User: How does a minibinder hold on to a surface where a cluster of positively charged arginines lies beside aromatic rings? The target is nucleoside 2-deoxyribosyltransferase from Paenibacillaceae, and the binder has 93 residues.

Target: MSRIYVLQSPRMAAAAARMKADVNFLGAVDVQTADWLSDNHVFLRETWETGAVTAKQLQRLYHRLFPGDWLVMDGSLPDGLRKKAGMYARELGARVVIGLSGNGEAGSASSDDLIDVADGVDILVHAPNARWSGNPGTIVSLEAGDNLDAWVGAMALCLMNGLSLEQSRSFCQRAAAFEEELPWYDEVAYG

Starting binder: MTPKERRKLERKLEKFREAQDDFVDKMREKLDEEFGDSDDEEDEEEAERQIRQFSAAIQKLREKFFKLAKAGPNFKATITGEFNGVSFHVDLN

The predicted pose of the binder on its target:
């Protein structure tokens, strides 16, 4: 069975794990966040003590991805690191999902404020006011109020189990609409 | 392939992946001990070279698994390997 790897997006990892996905988390997180992830049944494949992910640490991802796996990321990583992780995934036969939450006022961002998702992304799932550049393979535009983390987690689970995106849409929409809030994590600074 | 045969192959793949994770965990630990706190450019270059060579070792082990799996789900084999003092071992029944 294909695996889901989540790089530096604890909320997406927790959402997928709540749907019974076997989620493998990699990231730089503090002890409180690591404990929270474990409480949400996320497997901490690699955690790093630094406050930020480095290019050297990304090489660990390169050794773990396997053909048919899914790599899930959000917009929190610097563009260069996100692109490098995506490049590793493609070289190893894994597929890439990026979930982008809204990051400001819609329609007013300069090009310098855009998150560059690069051309090698298989699926981009984005909130209505997310700002991005690049050429992903498939774009999924969420409606206001949809839970991005749940949508991305549900989609990755369905796709890794062999469903098409079209077959997965109804499940993802239900997950995004009915996902319970994760209030404990909301009290911790997302980093 | 029947559903029963598919499940058998999936169990063997999972055993292989668990062995691969152990191999990576051990290699990570060794590299962190040798190079983890160093700011020396020579150490960083050496660590990066070893990481690339380790990646090649992993790919060879994967190729062995896939060659066996092409014959169907009923193969039995022991796959072994070694890189820089770290060993890989899995029994597939």

Advisor: It has to accommodate both charge and shape. The binder's first helix faces target R3, R45, R60 and R64, its second lies against target Q59 and Y62, and both reach target H63 and F66. Every structure and binding outcome here is computed, and none comes from measurement.

User: What does the first trial, R17W in the binder's first helix, do?

Advisor: Predicted binding is much weaker. Binder R17 rests against target R3 and F66, hydrogen-bonds to Y5 and forms a salt bridge with D69. With tryptophan, the binder has no reliable placement. A bulky, neutral ring probably cannot replace those polar interactions.

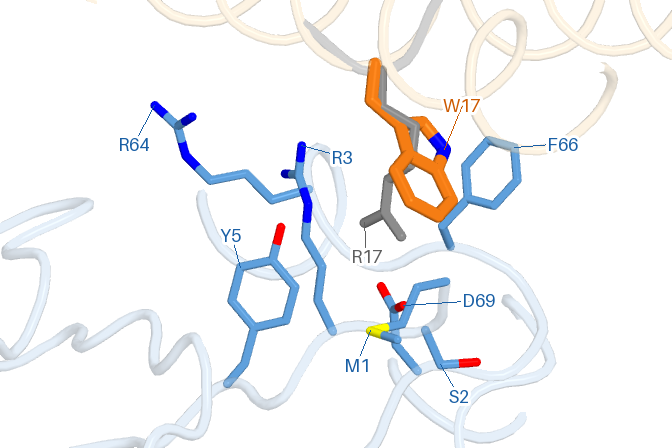
R17W is overlaid on the earlier pose, with the old side chain gray, the new one orange and target residues, including R3, Y5, F66 and D69, blue. These views use one predicted model apiece and draw its polar contacts as dashes; some don't hold up in repeat predictions, and the text doesn't count them.

User: And R17Y at the same position?

Advisor: Computed binding goes down sharply from the start. Tyrosine offers a hydroxyl, but the binder's position is again uncertain. Neither aromatic residue supplies a positive charge for target D69, which may be part of the cost.

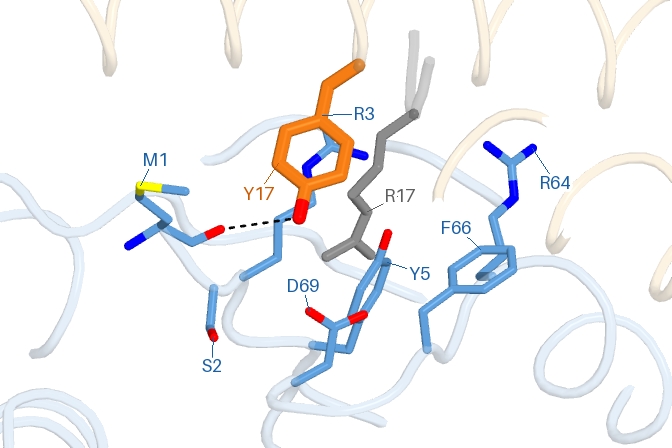
R17Y is shown with target R3, Y5, F66 and D69.

User: What about R62A, in the second helix?

Advisor: Predicted affinity decreases. Alanine still touches target F66, but loses arginine's hydrogen bond to the backbone of target L65. A long hydrogen-bond donor seems useful for reaching this loop.

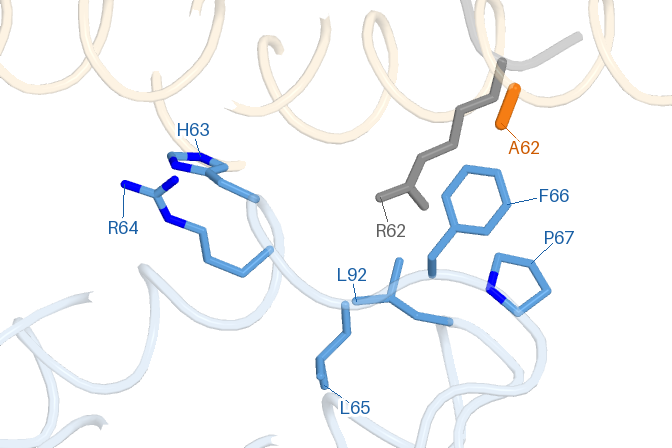
R62A appears beside target H63, L65, F66 and P67.

User: How does reversing a charge with R17E fare?

Advisor: It is expected to be a weaker binder than the start. Glutamate turns the like-charge encounter with target R3 into a salt bridge, but gives up target Y5, F66 and D69. The binder shifts, gaining contacts with target Y62 and H63, while its L13 and F16 leave target F66 and its E14 loses target R3. Relieving the repulsion apparently does not repay those losses, though it costs less than either aromatic change.

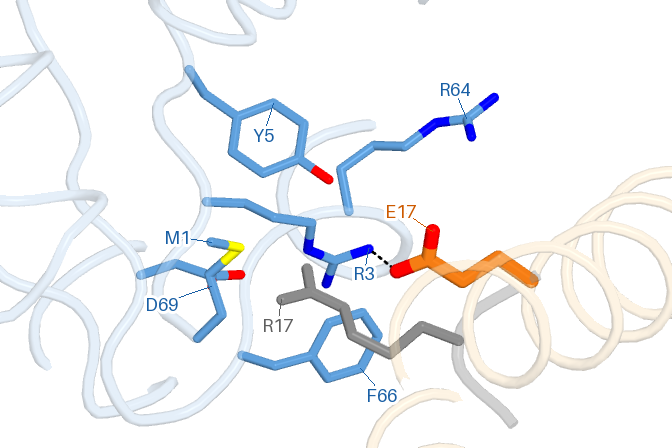
R17E is drawn with target R3, Y5, F66 and D69.

User: What happens with D21P, a turn further along the first helix?

Advisor: The change is predicted to be very damaging. Binder D21 forms salt bridges with target R3, R45 and R64, and the proline variant gives no dependable model of the complex. Proline removes the charge and may also distort the helix.

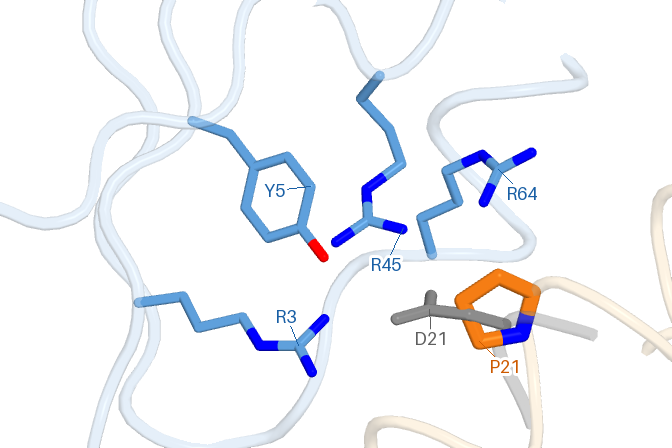
D21P is superimposed on the earlier pose near target R3, Y5, R45 and R64.

User: And M27F, also in the first helix?

Advisor: Predicted binding is stronger, making this the running best. Binder M27 has no consistent contact with the target, and phenylalanine only grazes target H63. So light a contact hardly explains the gain, although the ring might improve packing within the binder.

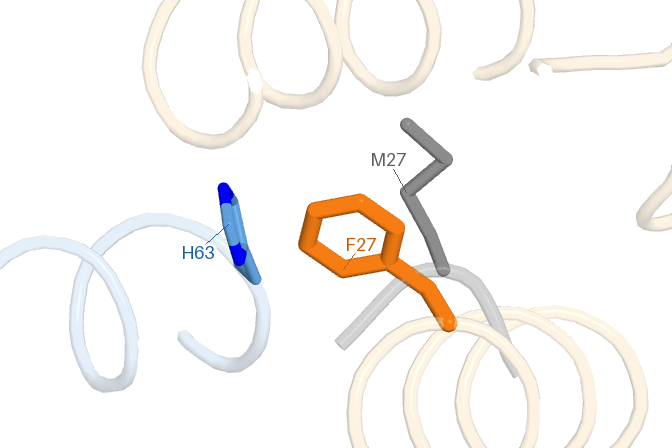
M27F is shown with target H63.

User: With M27F carried forward, what does D21V do?

Advisor: Predicted affinity decreases steeply. Valine cannot make aspartate's salt bridges to the target arginines, and no clear binding arrangement emerges. Since this happens without proline, the missing charge becomes a likelier explanation.

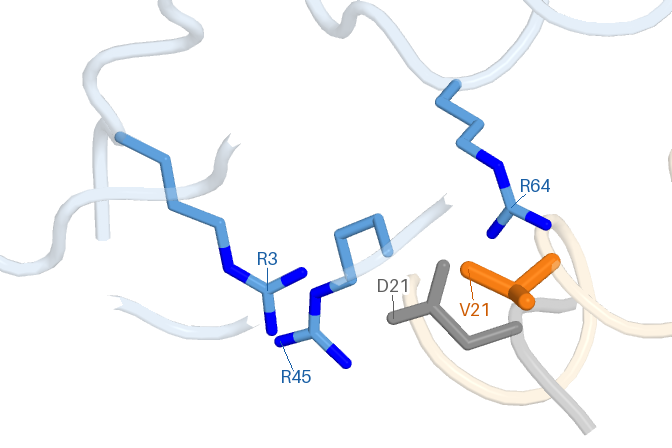
D21V appears with target R3, R45 and R64.

User: How about E18L in the first helix?

Advisor: Computed binding goes up, and E18L joins M27F in the running best. Binder E18 has no lasting target contact, while leucine just brushes target R3. Elsewhere, binder Q20 gains packing against target F66, binder I58 against target H63, and binder E48 pairs with target K56. The benefit may be indirect, perhaps through leucine steadying the helix.

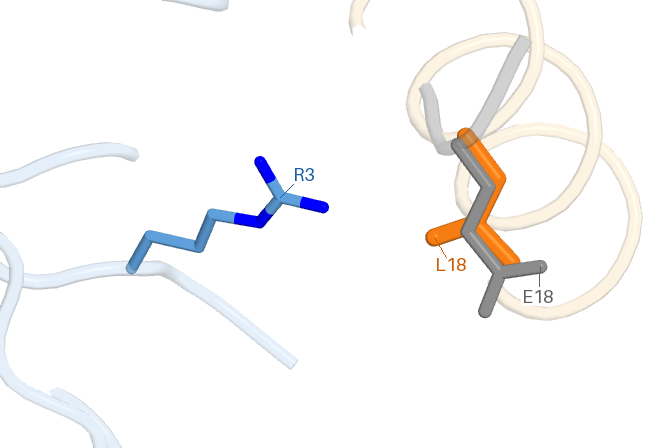
E18L is drawn beside target R3.

User: What comes of V24L on that background?

Advisor: Predicted binding is far weaker. Either side chain at this first-helix position lies against target H63 and R64. However, binder Q20 loses its hydrogen bond to the target H63 backbone, binder S55 its bond to target Q59, and binder E48 its salt bridge with target K56. The larger leucine plausibly nudges the surfaces out of register.

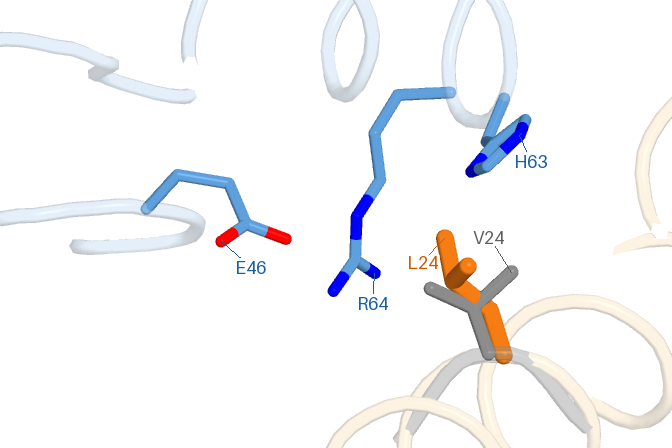
V24L is shown among target E46, H63 and R64.

User: What does D21P do now that F27 and L18 are in the binder?

Advisor: It is again predicted to be severely damaging. In the running best, D21 pairs with target R3 and R64, and with proline the binder cannot be placed with confidence. The retained changes do not appear to compensate.

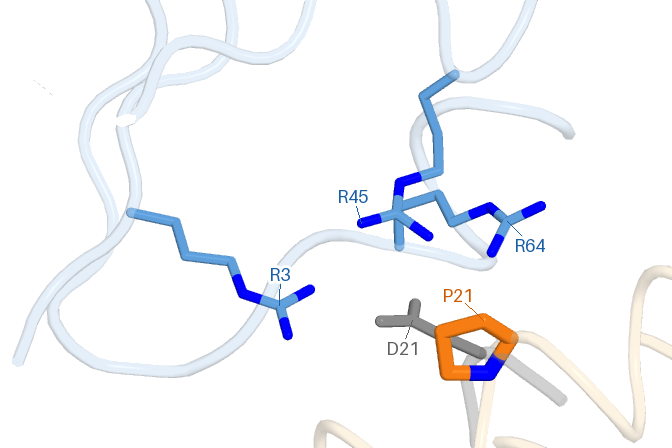
D21P is laid over the earlier pose beside target R3, R45 and R64.

User: And F54D in the second helix?

Advisor: Computed binding goes down a long way. Binder F54 sits against target H63, which aspartate scarcely reaches, and binder Q20 and R28 lose their hydrogen bonds to that histidine. Binder D32 gains a salt bridge with target R60, but binder R28 approaches the like-charged target R64. Covering the histidine with a broad nonpolar face seems important.

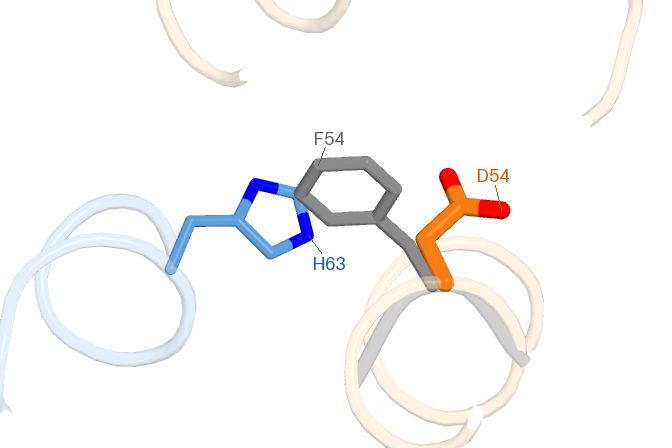
F54D is shown near target H63, with the old binder overlaid on the new pose.

User: What about removing a side chain with D21G?

Advisor: This is expected to be a much weaker binder. Glycine has nothing to offer target R3 and R64, and the complex is poorly defined. Proline, valine and glycine all lack the carboxylate, suggesting that charge matters, though none is a good helix former either.

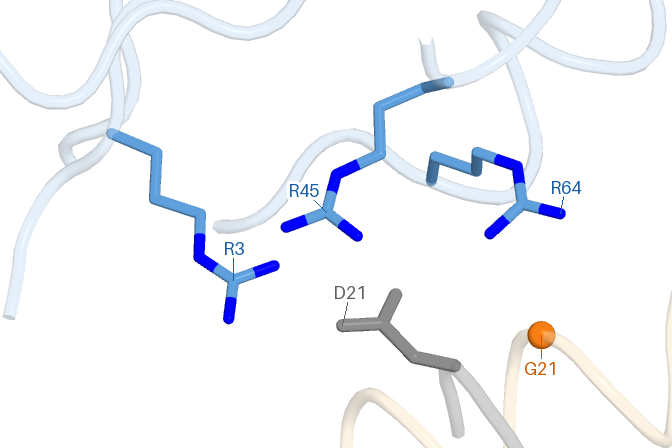
D21G is drawn with target R3, R45 and R64.

User: How does S55L in the second helix turn out?

Advisor: Predicted affinity decreases greatly. Binder S55 hydrogen-bonds to target Q59 and H63 while nestling against Y62. The leucine variant has no trustworthy placement, probably because it adds bulk and removes the hydroxyl in a tight, polar spot.

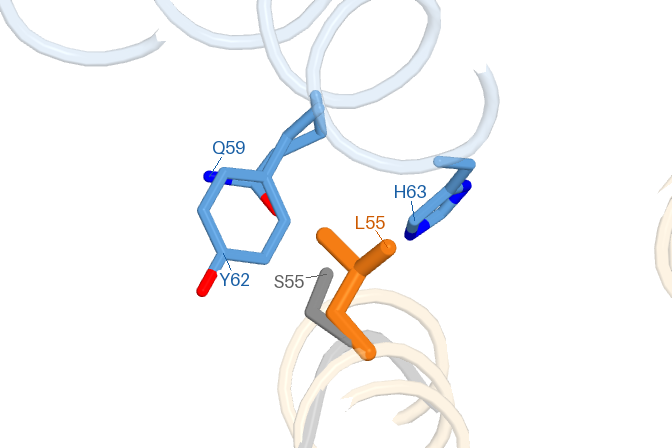
S55L is superimposed on the earlier pose with target Q59, Y62 and H63.

User: And I58Q, one turn along?

Advisor: Predicted binding is much weaker than for the running best. Glutamine keeps isoleucine's packing against target H63 and adds a hydrogen bond to its backbone. Yet binder Q20 loses its own bond to that backbone and its contact with target F66, and binder S55 loses its bond to target Q59. The new amide may compete with existing polar contacts.

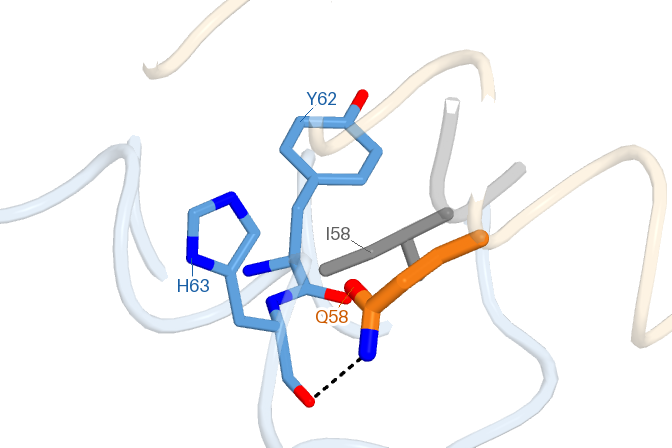
I58Q appears beside target Y62 and H63.

User: Back in the first helix, what does D25I do?

Advisor: The change is predicted to be highly damaging. Binder D25 forms a salt bridge with target R64, and with isoleucine the binding arrangement is unresolved. That arginine appears to favor an acidic partner here even with binder D21 present.

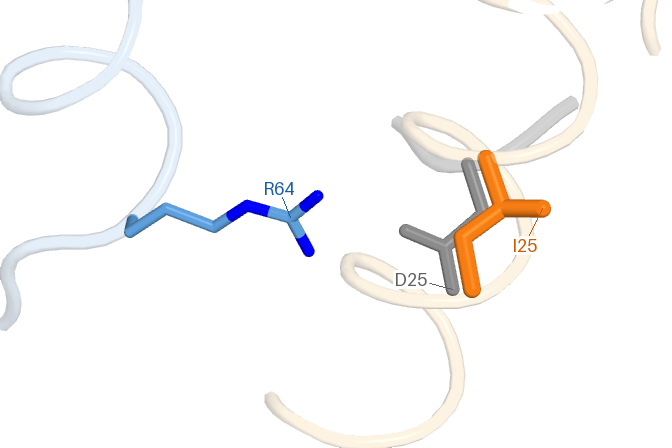
D25I is shown with target R64.

User: What about Q59W in the binder's second helix?

Advisor: Computed binding goes down substantially. Binder Q59 only skims target Y62 and L92, whereas tryptophan settles against L92, and binder D32 pairs with target R60. Meanwhile, binder R28, E48 and S55 lose polar links to target H63, K56 and Q59, respectively. Accommodating the large ring may disturb the wider interface.

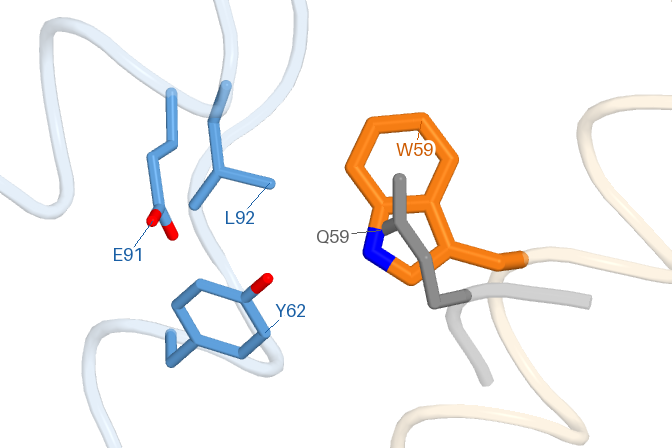
Binder change Q59W is drawn with target Y62, E91 and L92.

User: And I58L in the same helix?

Advisor: Predicted affinity increases, so this becomes the running best. Leucine lies against target H63 as isoleucine does, and binder E48 loses its salt bridge with target K56, so the contacts do not account for the gain. Unlike glutamine, leucine keeps the position nonpolar, and it may suit the helix better than isoleucine.

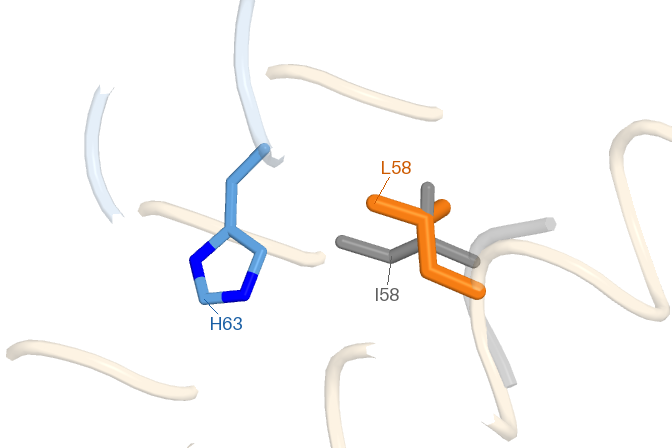
I58L is shown beside target H63.

User: Which design ranks highest overall?

Advisor: The one carrying E18L, M27F and I58L. Its predicted binding is far stronger than that of the start, and its interface is modelled with confidence.

Its sequence is: MTPKERRKLERKLEKFRLAQDDFVDKFREKLDEEFGDSDDEEDEEEAERQIRQFSAALQKLREKFFKLAKAGPNFKATITGEFNGVSFHVDLN

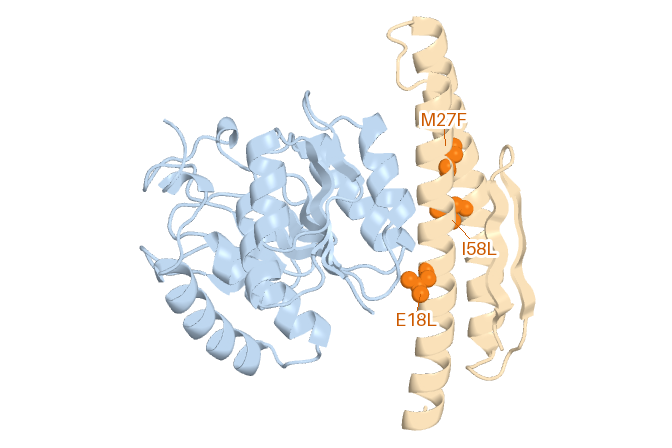
The whole final complex shows the target in pale blue and the binder in pale orange, with the E18L, M27F and I58L side chains as orange spheres.

User: So what does this target want from a binder?

Advisor: On the first helix, the predictions favor acidic side chains at binder positions 21 and 25, the former meeting target R3 and both meeting R64. They favor arginine at 17, which reaches target D69 and joins binder L13 and F16 against target F66.

Around target H63, they favor closely fitted nonpolar residues: binder V24, F54 and L58. Hydrogen bonds from binder Q20, R28, the small S55 and the long R62 surround that packing. At the margins, leucine at binder position 18 and phenylalanine at 27 are predicted to be advantageous despite little direct contact.

The predictions argue against removing the binder's acids at 21 and 25, placing aromatics or glutamate at 17, trimming 62 to alanine, making 54 or 58 polar, and adding bulk at 24, 55 or 59. A new contact has to be weighed against those it displaces.